Minibinder variants against a Ruminobacter DUF1845 domain-containing protein

Target, the DUF1845 domain-containing protein from Ruminobacter: MTDERNDNDVKEITELSAHELPESEDGGISVTREAVISAKGKNRGSYSGGPVRGGLRQYYELVLLSAEASNIAGRMLSGTMWSIHRLSVLLFFRQDSLSENEFVSVRDGLYRITHTSREFYAELCSVRKKIADRRLDSLLENVSLSSGFRRRMAVKSPMEKEFLVCLTNFDRLIVLYEFFWVNNLYNAFSCRSRIKKLKNKMTDVCAQILAIRHRLDRSGE

Starting binder: SSKEFRIQFFVDQTEIDLGFLKEGPSPVTEFWLNAFLQNLKKYPIEDVMAHVDNEDVREVVIKELG

The predicted pose of the binder on its target:
Amino acid sequence: MTDERNDNDVKEITELSAHELPESEDGGISVTREAVISAKGKNRGSYSGGPVRGGLRQYYELVLLSAEASNIAGRMLSGTMWSIHRLSVLLFFRQDSLSENEFVSVRDGLYRITHTSREFYAELCSVRKKIADRRLDSLLENVSLSSGFRRRMAVKSPMEKEFLVCLTNFDRLIVLYEFFWVNNLYNAFSCRSRIKKLKNKMTDVCAQILAIRHRLDRSGE
Amino acid sequence: SSKEFRIQFFVDQTEIDLGFLKEGPSPVTEFWLNAFLQNLKKYPIEDVMAHVDNEDVREVVIKELG
């Protein structure tokens, strides 16, 4: 009954976004940083200061429906996204400054994002086929999804997009296994066991990326 | 060898980027795709082609490096 003001507050915050009106010219958030980085980044290369004028970006609408994915995002999303961007810039601009072992480590971390995303997608397709084969589609159409994690994510490299896709595929798998578990459509132990394995795979992707970045920061100076 | 690992990585990244471009235009993806292709130009095209098994990647590599 009294939650109408909270909805209005969220809308006002969105409308008060400093760069909501002019997305056209000014990335806003990073303008000052990018101008400084452009002037100096050519000499040092420790920044994501590629030759992109004004910080070229694309946006991804991240919507997470499960508590598990929302929890992982709340703990690890920002640090992992920043780290993926830094690692990508290193490979593009400074790959010759990486030792062979460092290059392999970064490559393996980025490959794990892709492999995990593809594994989640393949499993998602398989589970959806099981739902269709059992004619459970109408039950899914009646399920109300209550997660509130929604964020417009700036994407500055393709591997950042791949990570957000990976996280999205993970989230959808969790929702489907929770649907099966709650409706007694699968063995409860098997559903909970699979959910735990999926959570571990998702956090391992994030943890590996963060560990690689931390190690490179220690050896860099 | 380091050369083979680097070639394979840039070929794989090219494949990923081409997959994203099938979903729609992306100036970010096009910028990075071009960057990966420029890195592949450091190597003889026959060495690069030995790592390519995707037809879309093959077409792009031939166009840009050939």

All structures and outcomes here were predicted computationally, and none has been tested by experiment.

1. F31R had a negative predicted effect relative to the starting binder, which remained the parent (the best design so far). In the binder's second helix, F31 had rested against target P51 and L56. The mutant could not be placed reliably, but a charged arginine is plausibly a poor partner for these nonpolar side chains.

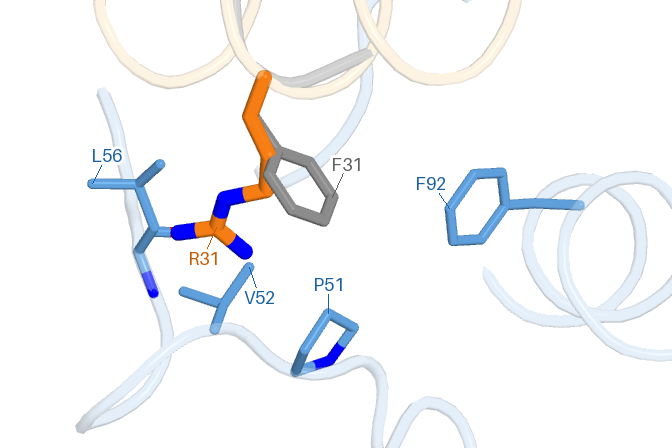
F31R overlaid on the parent's pose, with the old side chain in gray, the new one in orange and target P51, V52, L56 and F92 in blue. Throughout, dashed lines are the polar contacts of just the one model drawn; the text goes by what most predictions agree on, which may be fewer bonds.

2. For A35V, the predicted effect was negative, and the parent was kept. Binder A35, a turn further along helix 2, lay against target F92. No dependable binding mode emerged with valine, which may be too bulky for the space beside that ring and also suits a helix less well than alanine.

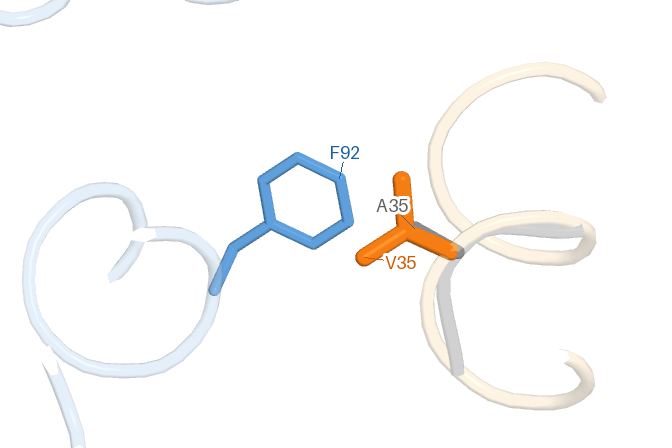
A35V on the parent's pose, beside target F92.

3. F5E+R6K gave a negative predicted effect and was dropped. In helix 1 of the parent, F5 touched target V104, while R6 hydrogen-bonded to target Q95 and lay along F103. Glutamate would remove a hydrophobic contact, and lysine offers fewer hydrogen-bonding options than arginine. The mutant's placement was uncertain, and neither substitution could be singled out.

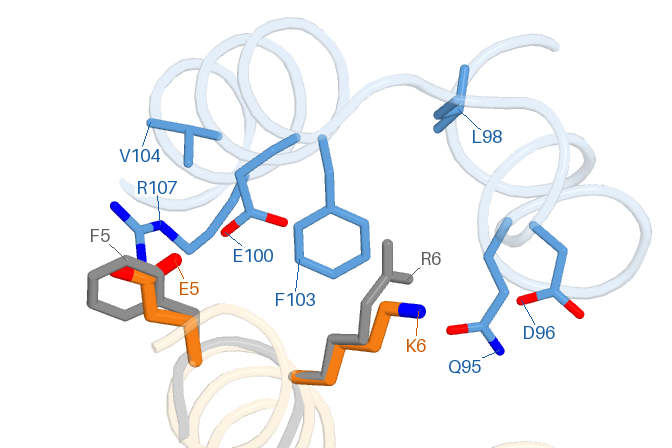
F5E+R6K on the parent's pose, with target residues including Q95, E100, F103 and V104.

4. The predicted effect of F5E+F10Y was negative, leaving the parent unchanged. Binder F5 and F10 had contacted target V104 and Q95, respectively, and the mutant had no trustworthy pose. Its sharing F5E with mutant 3 suggests a cost to placing a charge against V104, although F5E was never tried alone.

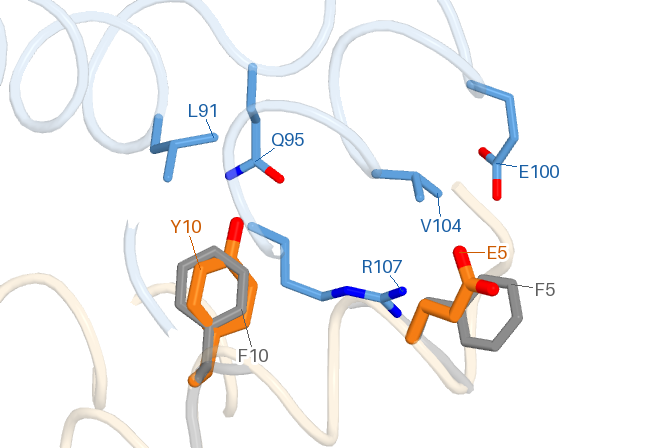
F5E+F10Y on the parent's pose, near target L91, Q95, E100, V104 and R107.

5. With F31V, the predicted effect was negative, so phenylalanine stayed. Valine kept the position hydrophobic but may be too short to reach target P51 and L56 as the ring had. Its own contacts could not be established. Taken with F31R, this suggests that both size and nonpolar character mattered here.

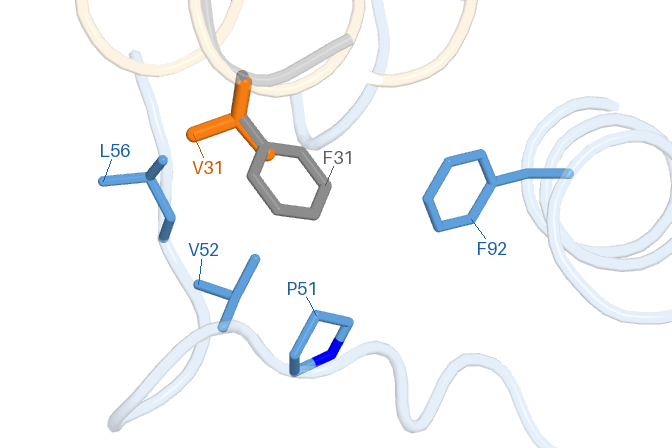
F31V on the parent's pose, facing target P51, V52, L56 and F92.

6. A35L was negative in its predicted effect and was not retained. The small methyl group against target F92 became a much larger side chain, and the complex was not modelled with confidence. Leucine is comfortable in helices, so crowding is the simpler inference to cover both this mutant and A35V.

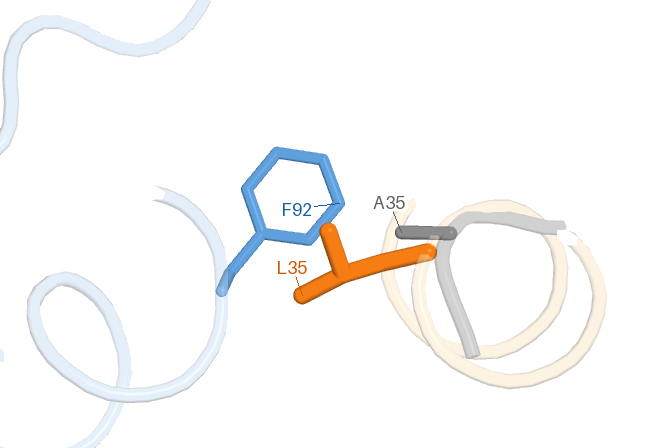
A35L superimposed on the parent's pose, next to target F92.

7. P25Y produced a negative predicted effect, and the parent stood. Binder P25, in the loop before helix 2, only grazed target Q58, and the mutant gave no reliable arrangement. So faint a contact explains little. Proline's rigid backbone may instead have helped to shape the loop.

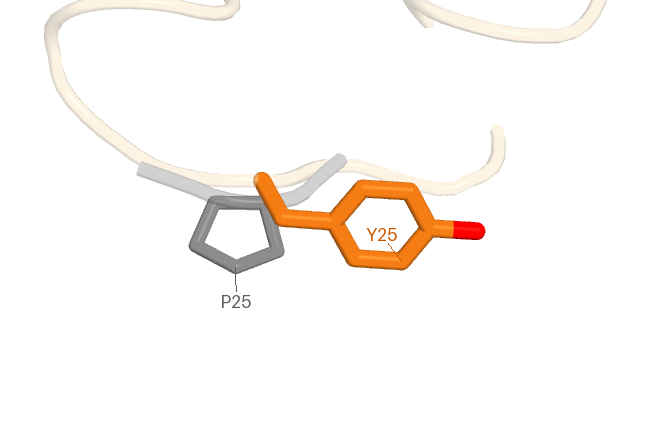
P25Y on the parent's pose, with no target residue near enough to be drawn.

8. I16L had a positive predicted effect, and this mutant became the parent. In helix 1, I16 had made marginal contact with target T114, R118 and M159. L16 lightly brushed target M159 and E162, and the binder shifted on the target. These sparse contacts do not account for the gain, though leucine's different branching may have let the helix settle more favorably.

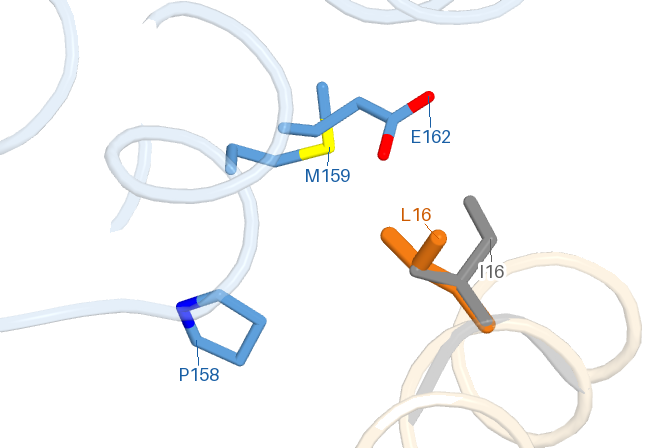
I16L with the old binder laid onto the new pose, near target P158, M159 and E162.

9. For E64D, the predicted effect was strongly negative, and the I16L parent was kept. Binder E64, in helix 4, had no consistent contact with the target, yet the mutant could not be positioned reliably. The contacts offer no explanation. Aspartate's lower helix propensity could have affected the binder's own fold.

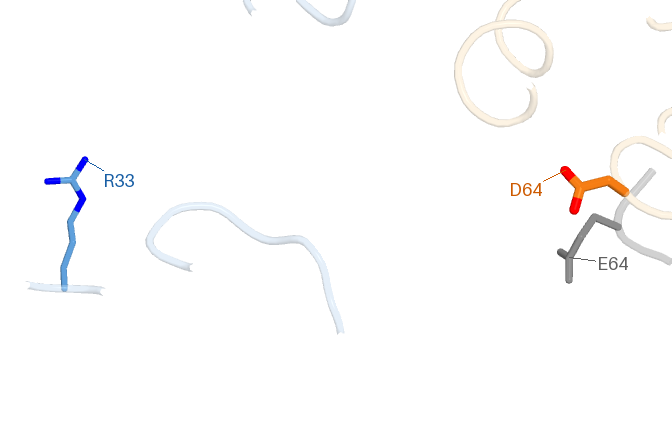
E64D, shown with target R33.

10. P27E+T29F had a strongly negative predicted effect and was set aside. At the start of the parent's helix 2, P27 sat against target G27 and L56, while T29 just reached target P158. The mutant's binding mode was unresolved. Glutamate at 27 would put a charge beside a leucine and remove proline's backbone constraint, but this pair alone could not separate the two substitutions.

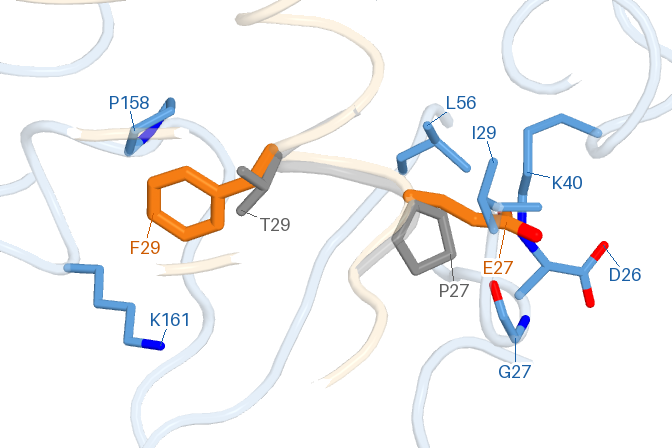
P27E+T29F on the parent's pose, with target residues including G27, L56, P158 and K161.

11. The predicted effect of T29F alone was strongly positive, and it joined I16L in the parent. Where threonine had only skimmed target P158, the ring packed against Q58, V155, S157, P158 and K161, probably filling space that had been left open. The pose shifted, bringing binder L16 and F36 onto target P158. Meanwhile, binder V28 lost target L56 and S157, and binder F31 lost target P51. The contrast with mutant 10 points to P27E as the harmful substitution in that pair.

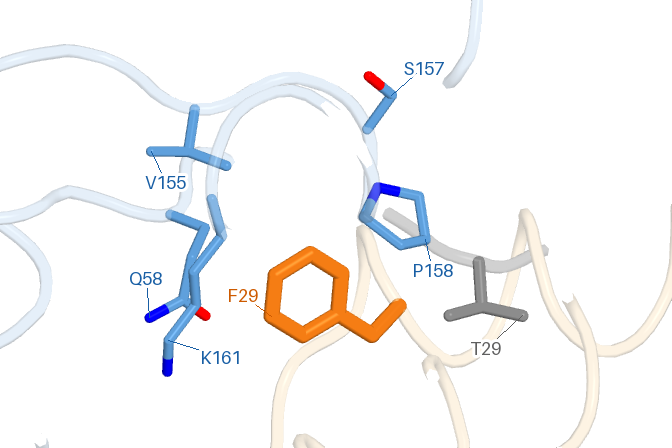
T29F among target Q58, V155, S157, P158 and K161.

12. F36A gave a strongly negative predicted effect, so the parent was retained. Binder F36 had lain against target F92 and P158, and no convincing pose was found with alanine. In this background, removing the ring probably left a gap between nonpolar surfaces.

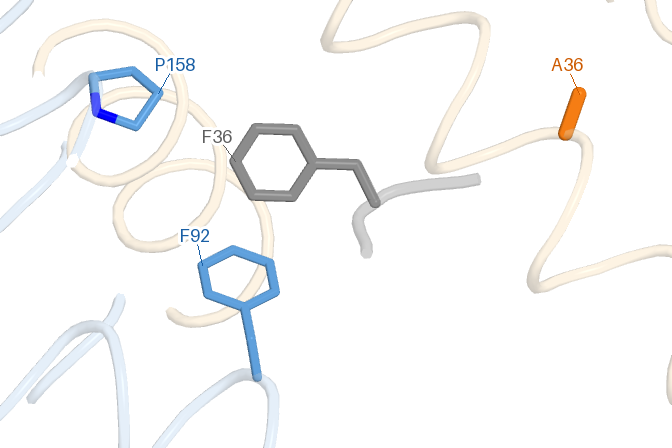
F36A on the parent's pose, beside target F92 and P158.

13. With E23Q, the predicted effect was about neutral, and glutamate stayed. The salt bridge from binder E23, in helix 1, to target K161 became a hydrogen bond to the same lysine. A polar partner apparently sufficed there, with or without a negative charge.

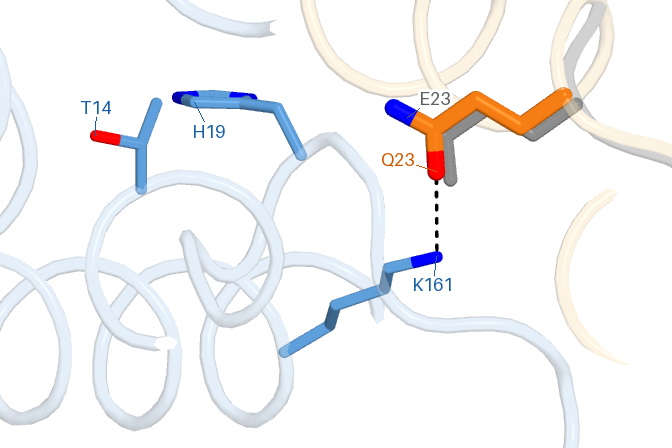
E23Q with target T14, H19 and K161.

14. D17G+F36A had a positive predicted effect, and both substitutions were carried forward. Binder D17, in helix 1, had pressed against target P158, whereas glycine made no persistent contact. Binder A36 kept only a light touch on target F92 and none on P158. Since F36A alone had been strongly negative in the same parent, D17G made the difference in the alanine background. Perhaps removing a carboxylate from beside the nonpolar proline allowed a fit that no longer needed the ring. D17G was not tried by itself.

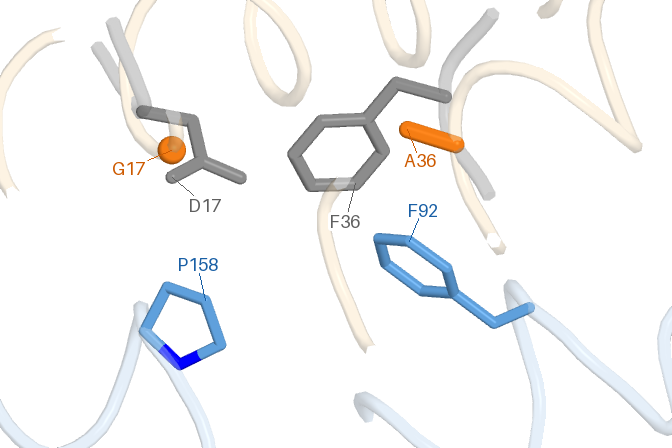
D17G+F36A with target F92 and P158.

15. S1E was essentially neutral in its predicted effect and was not adopted. The binder's N-terminal serine had only glancing contact with target E100, and glutamate found no steady partner. This end of the chain seemed to contribute little to the interface.

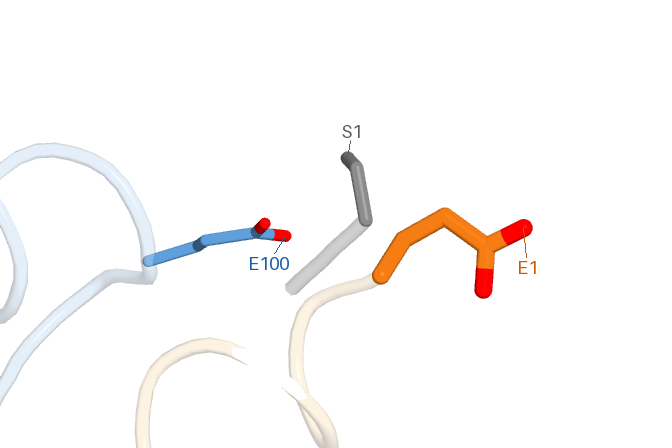
S1E, shown with target E100.

16. For Q13V, the predicted effect was negative, and the parent kept its glutamine. From helix 1, Q13 reached both target F92 and M159, while valine retained only F92. The longer side chain probably mattered for its reach, which greater hydrophobicity did not make up for.

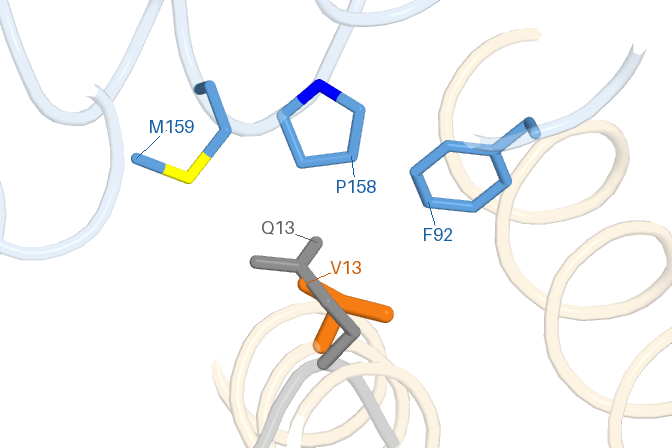
Q13V near target F92, P158 and M159.

17. The predicted effect of S2Y was roughly neutral, so the parent did not change. Binder S2, at the start of helix 1, scarcely met target E100. Tyrosine lay against target E100 and V104 and hydrogen-bonded to N101. The added contacts brought no clear benefit, possibly because they were at the edge of the interface, where water competes.

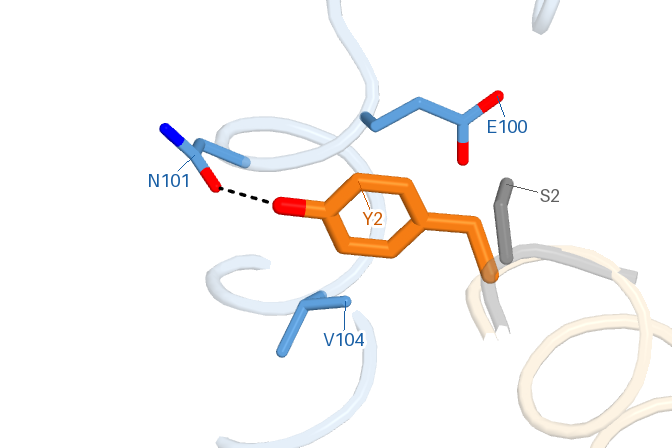
S2Y with the old binder laid onto the new pose, beside target E100, N101 and V104.

18. W32L had a strongly negative predicted effect and was not kept. In helix 2, W32 had contacted target S88, V89, F92, F93, S157 and P158 and hydrogen-bonded to the backbone of K156. Leucine lost S88, V89 and the hydrogen bond, and binder F9 lost target L110. New hydrogen bonds from binder R6 to the backbone of target Q95 and L98, and a salt bridge from binder K42 to target D96, did not compensate. The indole's breadth and its NH donor, both missing in leucine, probably suited this site.

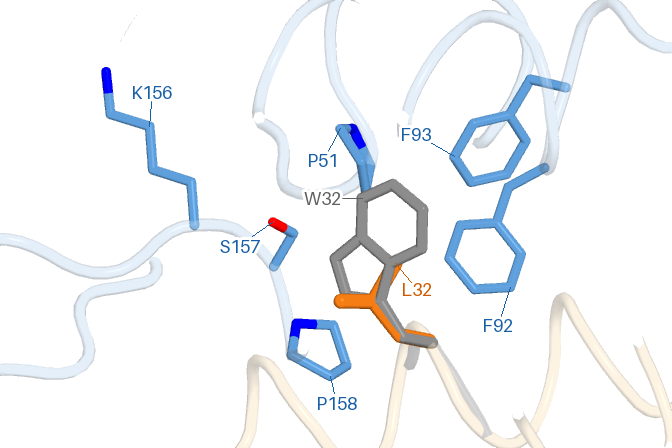
W32L with the old binder laid onto the new pose, among target P51, F92, F93, K156, S157 and P158.

The best design overall was mutant 14, which carried I16L+D17G+T29F+F36A. Relative to the starting binder, the combined predicted effect was strongly positive.

Final binder: SSKEFRIQFFVDQTELGLGFLKEGPSPVFEFWLNAALQNLKKYPIEDVMAHVDNEDVREVVIKELG

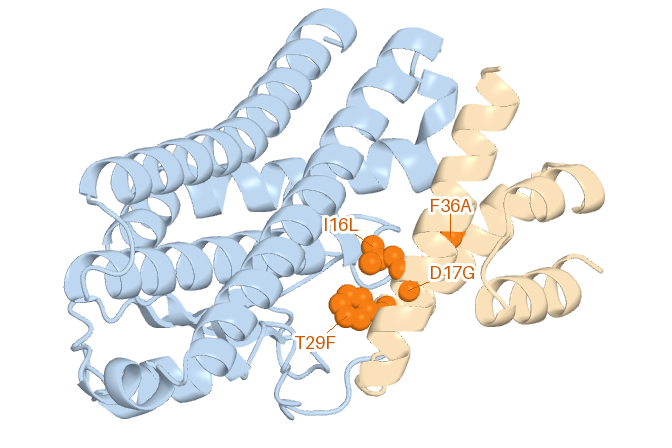
The whole final complex, with the target in pale blue, the binder in pale orange and the side chains that differ from the start as orange spheres.

The predictions favored a binder that covers target F92, F93 and the stretch from V155 to E162 with large aromatic side chains. The clearest cases were tryptophan at binder position 32, which also bonded to the target backbone, and phenylalanine at 29. Around them, the predictions preferred leucine at 16, the reach of glutamine at 13 and a small alanine at 35. Phenylalanine was preferred at 31, though it was tested only before it moved onto target F93. Alanine at 36 was favored only together with glycine at 17, and either glutamate or glutamine at 23 served opposite target K161.

In the final model, binder F5, F9, F10 and F20 extended the aromatic surface over target residues including V104, L91, Y111, F92 and P158. Hydrogen bonds joined binder R6 and N39 to target Q95, binder D12 to target Y111, and binder S26 to target Q58. None of these positions was varied alone, so their preferences are less certain. The predictions argued against shrinking binder residues 13, 31 or 32, enlarging 35, and introducing arginine at 31 or glutamate at 27, and possibly at 5. They also disfavored P25Y and E64D, despite little or no target contact at those positions.